Side-chain edits in a minibinder against a chalcone isomerase-like protein

The target is a chalcone isomerase-like protein from Chromobacteriaceae.

Target sequence: MAASAEINDGESFERQQYIDHQTVTLHGVGKRTFLFFDIYAAGFYGNVPPAENKFVLAKMAPCMIELHLLRTVSANELMHTLSGAFRRNSSEKTLLALANKIQALQGMIERTGTLNTGDIVQISFNGKGTAIALNGKPLGPLIDGYSFAEMIFAIWLGDNPIDTALKQHLLYG

Starting binder sequence: MRMTKEEIREILVENDPDKIEKNAKYVLKIAKENGEDIEYYEKTIEEILEDFKKELGYIPGII

Folding the sequences together gives this model.
Amino acid sequence: MAASAEINDGESFERQQYIDHQTVTLHGVGKRTFLFFDIYAAGFYGNVPPAENKFVLAKMAPCMIELHLLRTVSANELMHTLSGAFRRNSSEKTLLALANKIQALQGMIERTGTLNTGDIVQISFNGKGTAIALNGKPLGPLIDGYSFAEMIFAIWLGDNPIDTALKQHLLYG
Amino acid sequence: MRMTKEEIREILVENDPDKIEKNAKYVLKIAKENGEDIEYYEKTIEEILEDFKKELGYIPGII
């Protein structure tokens, strides 16, 4: 049994990951391509198989998206792009209710600075809160609550994902 | 007549910078349908995106 899965020569994902000492298994991998640029490879981990191209966070926790950066991404790029991505899948009312948690995320991004090629970002939900790690190091405390986790994961897996082809690969390989 | 860099840039940012990817794909689609030099449009779009990175510090919509 192979210990990892590969995508497009040279990017590999472990077949298992850990969230609070629970094992989660790789469902699928794909690549975020913006026009002619490969931005990152992504993997989705969990223990409940998605049904019919649908992601329901309450049924699939614990779960993780792991990003392998294929180019440099500045904190400024992250902040501006994430704002647009959140609005694609979340109502204004929801975004206002999550304002303090979004600010906590923005603080993590600002303190982290530029992400470089080869960096690995892990975004995991343990059923109660969201953890964000860079190269195995947590960027801050858990961001509590189901609604925040749903907003974050919807970027890739929601009804209006950033990249429809990527969503399909993450859910079905 | 192929589009100038300035004309392409205006289309890319038309209405919403977060639609740059969509607008760029549209430009490339039209160029392909018209039998134009796709390499020219691809190179010119890359230059425009590099200009955005220099001017703004980021490329809108990239993540």

All structures and outcomes described here are computed predictions, and none has been checked by experiment.

The first candidate makes the edits E42F/G57R/I62H. E42, in the binder's third helix, lies against target F36. In the binder's C-terminal loop, G57 grazes target S74, N76 and E77, and I62 rests on target F34 and I39. The candidate ranks lower than the start and cannot be placed reliably on the target. Polar histidine may suit the hydrophobic site at 62 poorly, though any of the edits could be responsible.

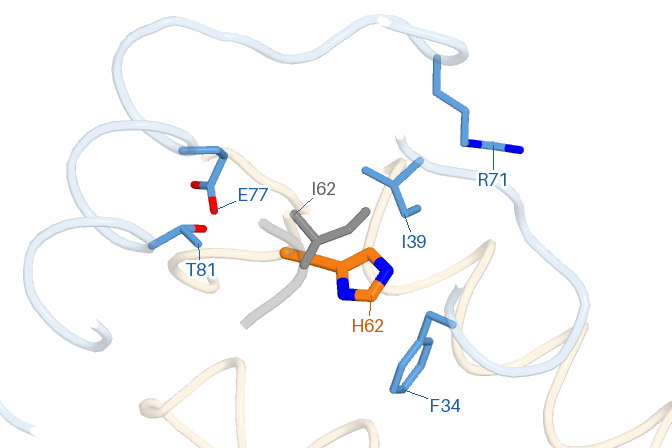
I62H near target F34, I39, R71, E77 and T81, with the old side chain gray, the new one orange and target residues blue. Each close-up shows one of several predicted models, with close polar atoms joined by dashes; the text goes by what most predictions agree on, which may be fewer bonds.

In E21D/K53A/L56Q/Y58A, E21 of the second helix starts with a salt bridge to target R32 and contacts with F34 and L35. K53 pairs with target E77 but sits near the like-charged R71, L56 brushes target N76, and Y58 covers target E77 and H80. The result ranks lower, with an uncertain binding mode. Shortening both charged residues and removing a ring plausibly sacrifices too much.

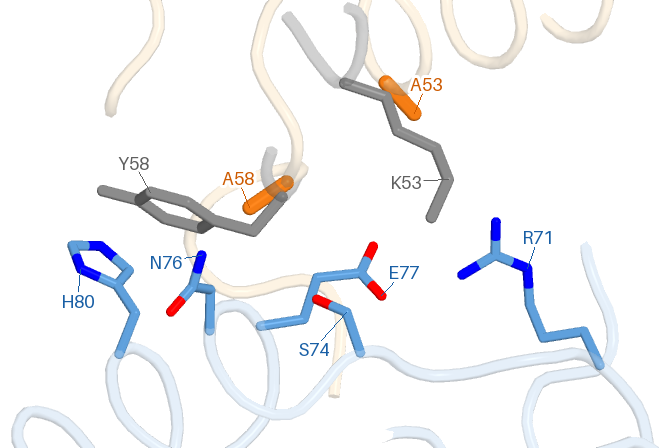
Y58A and K53A beside target R71, S74, N76, E77 and H80.

L56E/Y58T/I59S changes the same L56 and Y58, along with I59, which leans on target F34. It too ranks lower and finds no dependable position. Polar replacements probably offer the target's aromatic rings less surface.

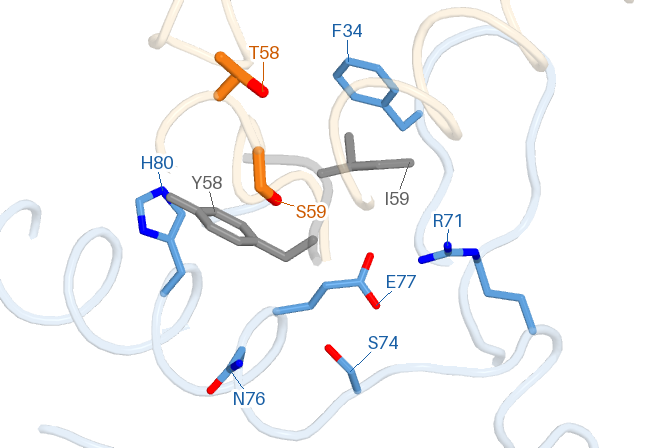
I59S and Y58T with target F34, R71, N76, E77 and H80.

N15G/E46K/I62A alters a loop residue without lasting target contact, a third-helix glutamate against target F36 and F37, and the isoleucine on target F34 and I39. It ranks about level with the start, which remains the working design. Its placement is uncertain, so contacts cannot explain the tie.

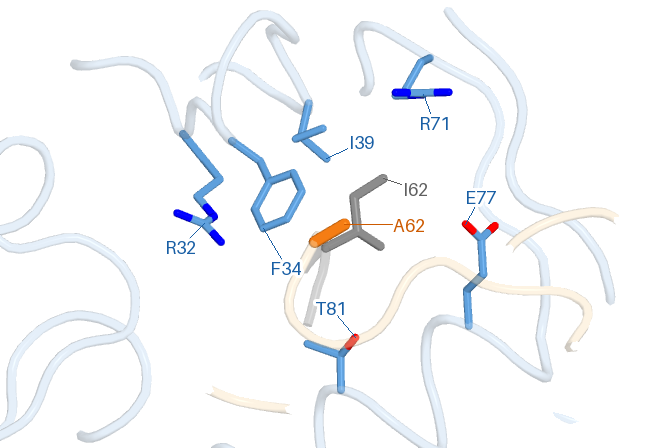
I62A near target R32, F34, I39 and R71.

K53R/I62Y/I63V edits the partner of target E77 and the binder's two terminal residues. I62 meets target F34 and I39, while I63 lies on target V73, L78 and T81 and hydrogen-bonds to Y40 through the backbone. This candidate ranks higher and becomes the working design. R53 keeps the salt bridge without the close approach to target R71. Y62 retains the hydrophobic contacts and hydrogen-bonds to target R71, and V63 meets target V73, E77 and T81, with a backbone bond to R32. E21 loses its salt bridge and E46 leaves target F36. Tyrosine seems suited to a hydrophobic patch with a polar rim, but the edits share the credit.

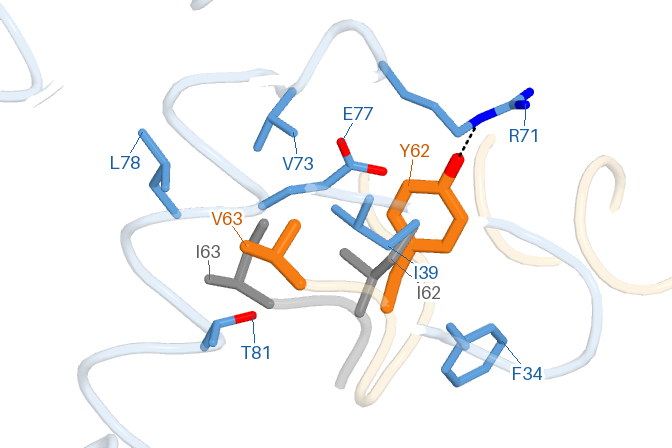
I63V and I62Y among target F34, I39, R71, V73, E77, L78 and T81.

Of the residues changed by M3K/I20V/E46K, only E46 holds a steady contact, with target F37. The candidate ranks higher, and all three edits are carried forward. K46 lies against target F36, V20 skims target F34, and K3 has no lasting contact. E21 regains its bridge to target R32, I45 meets target F36, and Y62 reaches target F37. Lysine's long aliphatic stem may suit the phenylalanine, although E46K also appeared in the tied candidate.

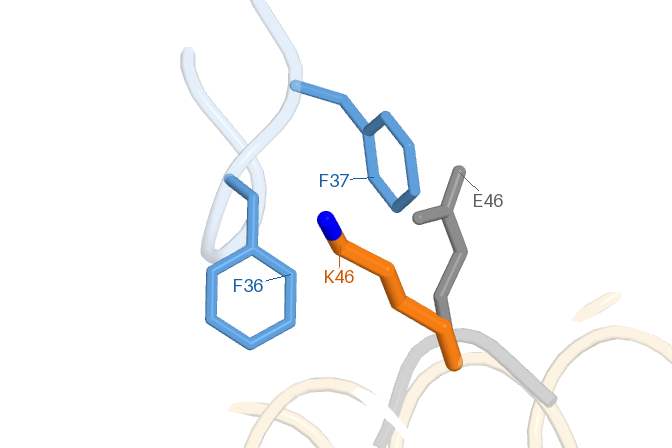
E46K beside target F36 and F37.

I48V/Y62M/V63I combines an edit away from the interface with two at the terminus. Y62 currently touches target F34, F37, I39 and E77 and bonds to R71, and V63 touches target V73, E77, L78 and T81 and bonds to R32. The ranking is lower. M62 keeps the hydrophobic partners but has no hydrogen bond to target R71, and I63 retains only target V73 and T81. The terminus appears to fit less closely.

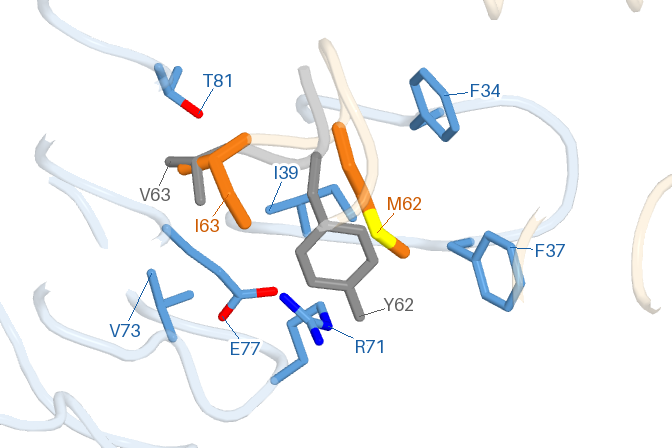
V63I and Y62M with target F34, F37, I39, R71, V73, E77 and T81.

K46R/R53K/I59D swaps the basic residues facing target F36 and E77 and replaces I59, which touches target F34 and makes a backbone bond to E77. It ranks far lower, with no trustworthy arrangement of the complex. Aspartate between a phenyl ring and a glutamate is the likeliest problem, since it brings like charges together and removes hydrophobic surface.

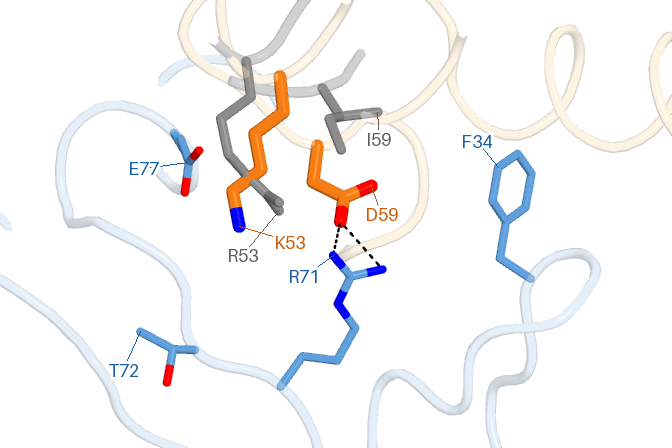
I59D and R53K near target F34, R71, T72 and E77.

Before E21Q/E42A/Y58N, E21 bridges to target R32, touches F34 and L35 and bonds to the L35 backbone. E42 meets target F36, and Y58 spans target N76, E77 and H80. The candidate ranks much lower. Q21 keeps its nonpolar contacts but neither polar bond, A42 scarcely reaches target F36, and N58 retains only target H80. L49 shifts from target F34 to F37, and a new salt bridge from E50 to target R71 apparently cannot offset these losses.

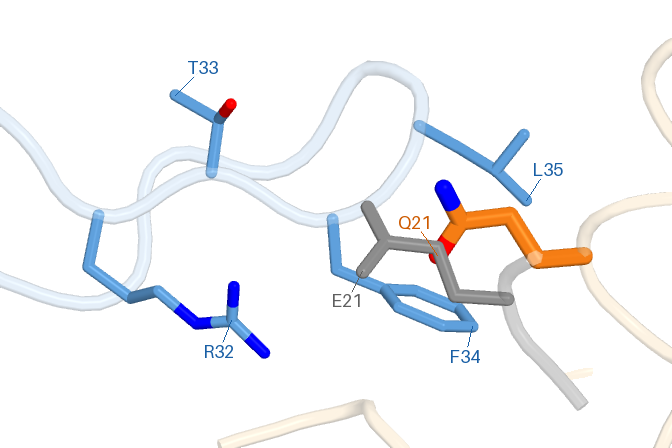
E21Q beside target R32, T33, F34 and L35.

E42R/I59V/G61A/Y62I changes the neighbor of target F36, both loop side chains on target F34, and G61, whose backbone bonds to target R32. It ranks far below the working design and has no reliable placement. Smaller side chains at 59 and 62 may leave target F34 poorly covered, and alanine may restrict the loop's shape.

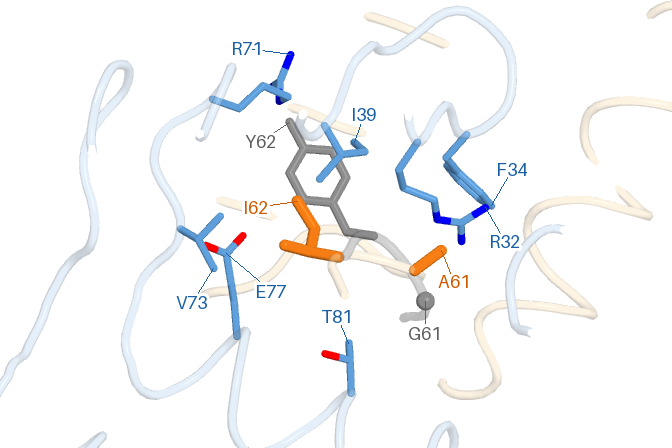
Y62I and G61A with target R32, F34, I39, R71 and E77.

L28K/E42A/Y58F edits L28 of the second helix and E42, both against target F36, and the tyrosine over target N76, E77 and H80. The ranking is much lower. Yet all three new residues keep their partners, and only the bond from E21 to the target L35 backbone disappears. The contacts do not explain so large a drop.

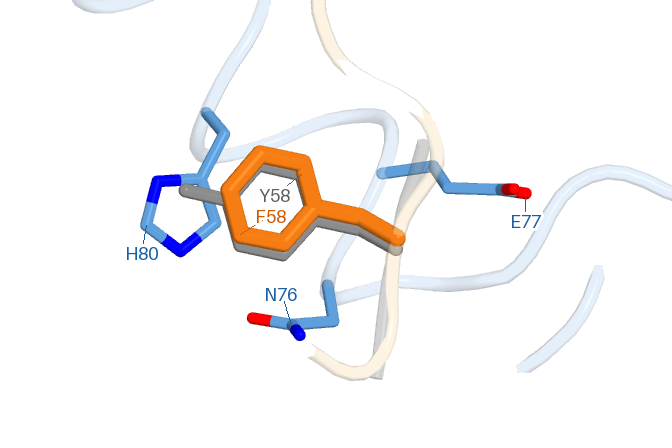
Y58F against target N76, E77 and H80.

D18T/E21P/A24D/L28I runs along the second helix and the loop before it. D18 pairs with target R87, E21 with target R32, and A24 and L28 touch target L35 and F36 respectively. This candidate ranks far lower, and its position is unresolved. Both acidic partners are removed, proline may distort the helix, and aspartate puts a charge against a leucine.

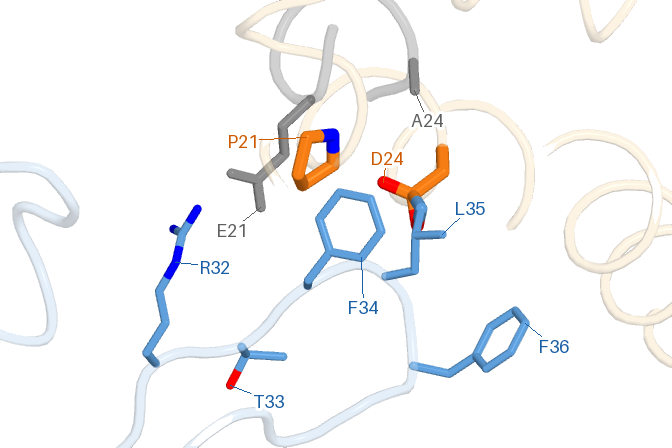
E21P and A24D near target R32, F34, L35 and F36.

E21W/L28I/R53Q replaces the partners of target R32 and E77 and the leucine on target F36. It ranks much lower, without a dependable binding mode. Neither tryptophan nor glutamine can form a salt bridge, which may leave the binder poorly oriented.

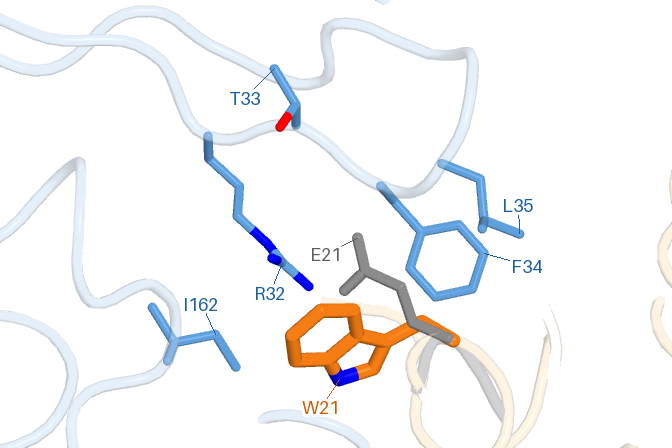
E21W, laid onto the earlier design's pose, with target R32, F34, L35 and I162.

V13T/K19G/Y26K/I38M spreads over all three helices, at positions without steady target contact. It ranks higher and is adopted as the working design. The new residues also stay off the target, and E21 loses its bond to the target L35 backbone. Contacts do not account for the gain, which might arise within the binder's own fold.

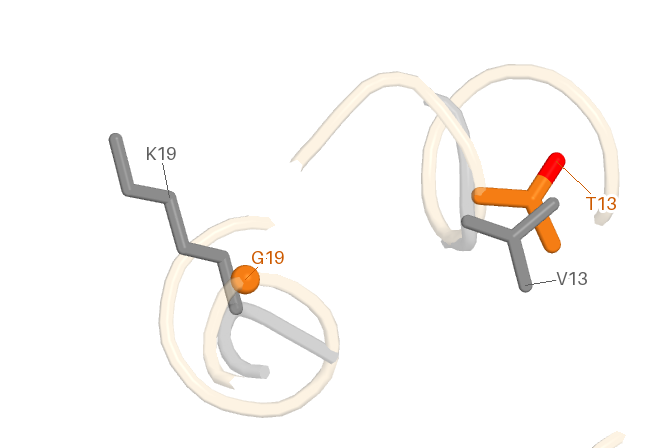
V13T and K19G, with no target residue close enough to be drawn.

E21W/E42M/I45V/R53Y changes the residues bridging to target R32 and E77 and two third-helix residues against target F36. The candidate ranks far lower and cannot be placed with confidence. As with the previous E21W candidate, the loss of both charge pairs is a plausible cause.

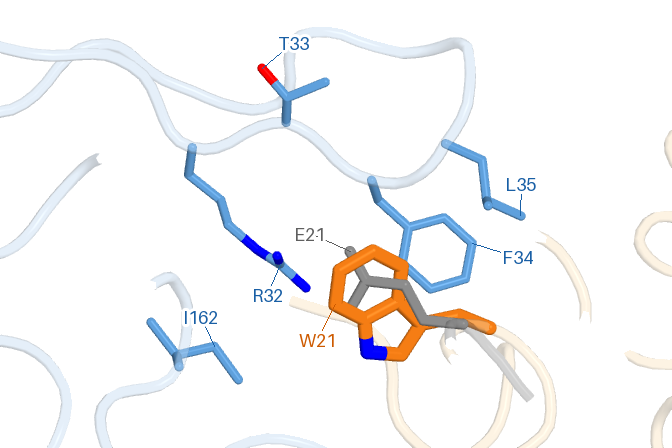
E21W, superimposed on the earlier design's pose, near target R32, T33, F34 and L35.

R53Y/Y62F/V63L edits the partner of target E77, the tyrosine on target F34, F37, I39 and E77, and the valine, which now makes backbone bonds to target R32 and T81. A much lower ranking follows. Y53 touches target E77 without a salt bridge, and F62 keeps the hydrophobic patch but trades E77 for R71. L63 bonds to target Y40 instead and touches only V73 and L78, while Y58 leaves target N76. Hydrophobic contact alone seems insufficient here.

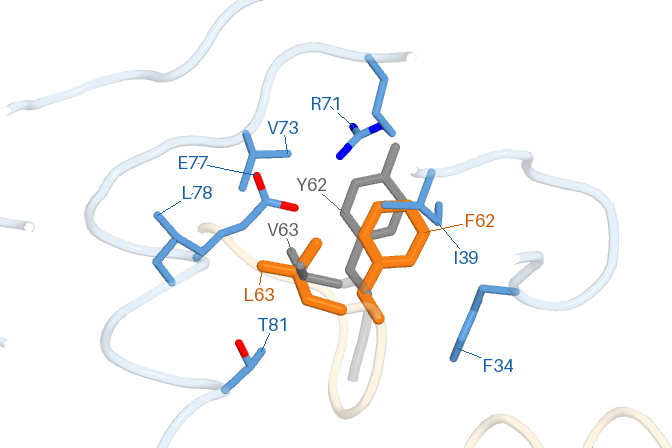
V63L and Y62F among target F34, I39, R71, V73, E77, L78 and T81.

G61D/Y62I/V63I replaces the same terminal pair and the glycine bonded to target R32. It ranks far lower. D61 keeps that backbone bond and meets target F34, but I62 reaches only target F34 and I39. I63 gains a bond to target Y40 while losing the bond to T81 and the contact with E77, and Y58 again leaves target N76. The loop probably sits less well along the target helix.

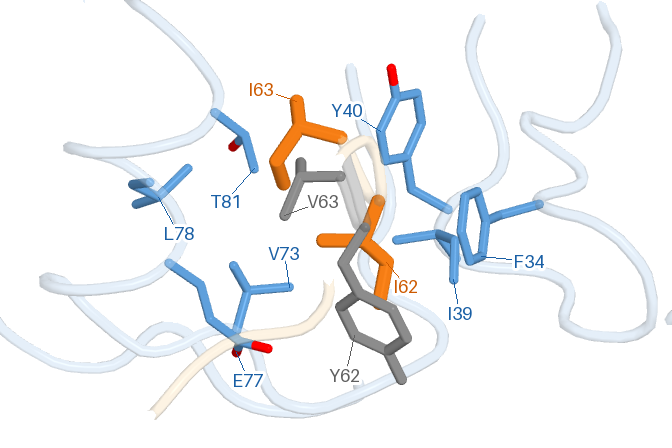
V63I and Y62I with target F34, I39, Y40, V73, E77, L78 and T81.

E21L/I59E/Y62I changes three residues around target F34, including the partner of target R32. The result ranks much lower, with an uncertain position. A lost salt bridge, a charge beside a phenyl ring and a smaller residue at 62 could each contribute.

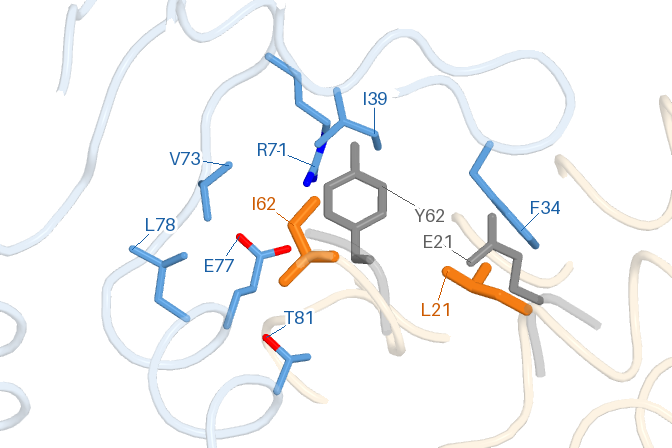
Y62I and E21L with target F34, I39, R71 and E77.

N15G/M38I/Y62M alters two residues without lasting target contact and the tyrosine on target F34, F37, I39 and E77. It ranks far lower. M62 touches target F34, I39 and R71 but misses F37 and E77. Y58 loses target N76 and V63 loses target E77 and L78, although E21 regains its bond to the target L35 backbone. Tyrosine may help seat the whole loop, but reverting position 38 could also matter.

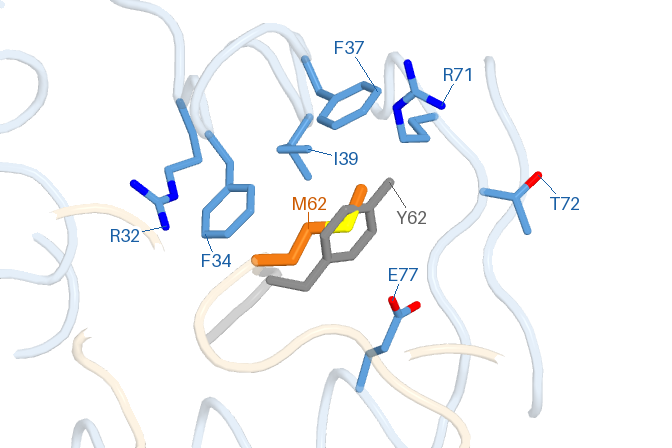
Y62M near target R32, F34, F37, I39, R71 and E77.

The best design overall is therefore the working design, carrying K53R/I62Y/I63V, M3K/I20V/E46K and V13T/K19G/Y26K/I38M. It ranks far higher than the start, and its interface is predicted with confidence.

Final binder sequence: MRKTKEEIREILTENDPDGVEKNAKKVLKIAKENGEDMEYYEKTIKEILEDFRKELGYIPGYV

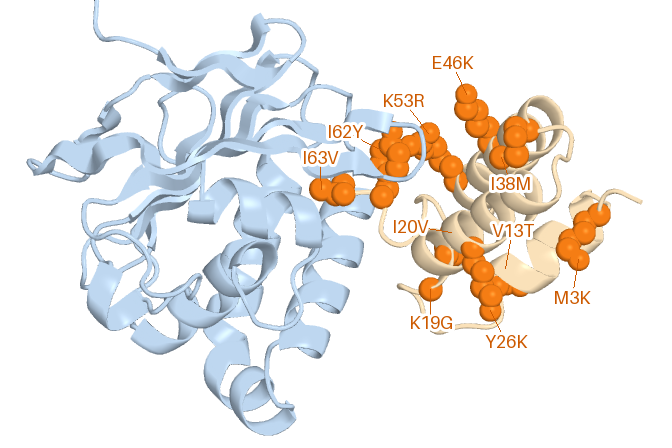
The final complex, with the target pale blue, the binder pale orange and side chains that differ from the start as orange spheres.

The predictions favor a binder that surrounds the target's hydrophobic F34, L35 and F36 with nonpolar surface. Binder A24 meets L35, binder L49 and I59 meet F34, and binder L28 and I45 meet F36, joined by the long side chains of E42 and K46. Complementary charges border this patch, with binder E21 paired to target R32, R53 to target E77 and D18 to target R88.

In the binder's terminal loop, the favored residues are tyrosine at 58 over target N76, E77 and H80, glycine at 61 bonded to target R32, and tyrosine at 62 across target F34, F37, I39 and E77. A compact valine at 63 fits against target V73, E77, L78 and T81.

The predictions argue against neutral residues at 21, small or neutral ones at 53, polar or acidic ones at 59, replacement of either loop tyrosine, and larger side chains at 63. Because every candidate combines several edits, these preferences are inferences from groups of changes.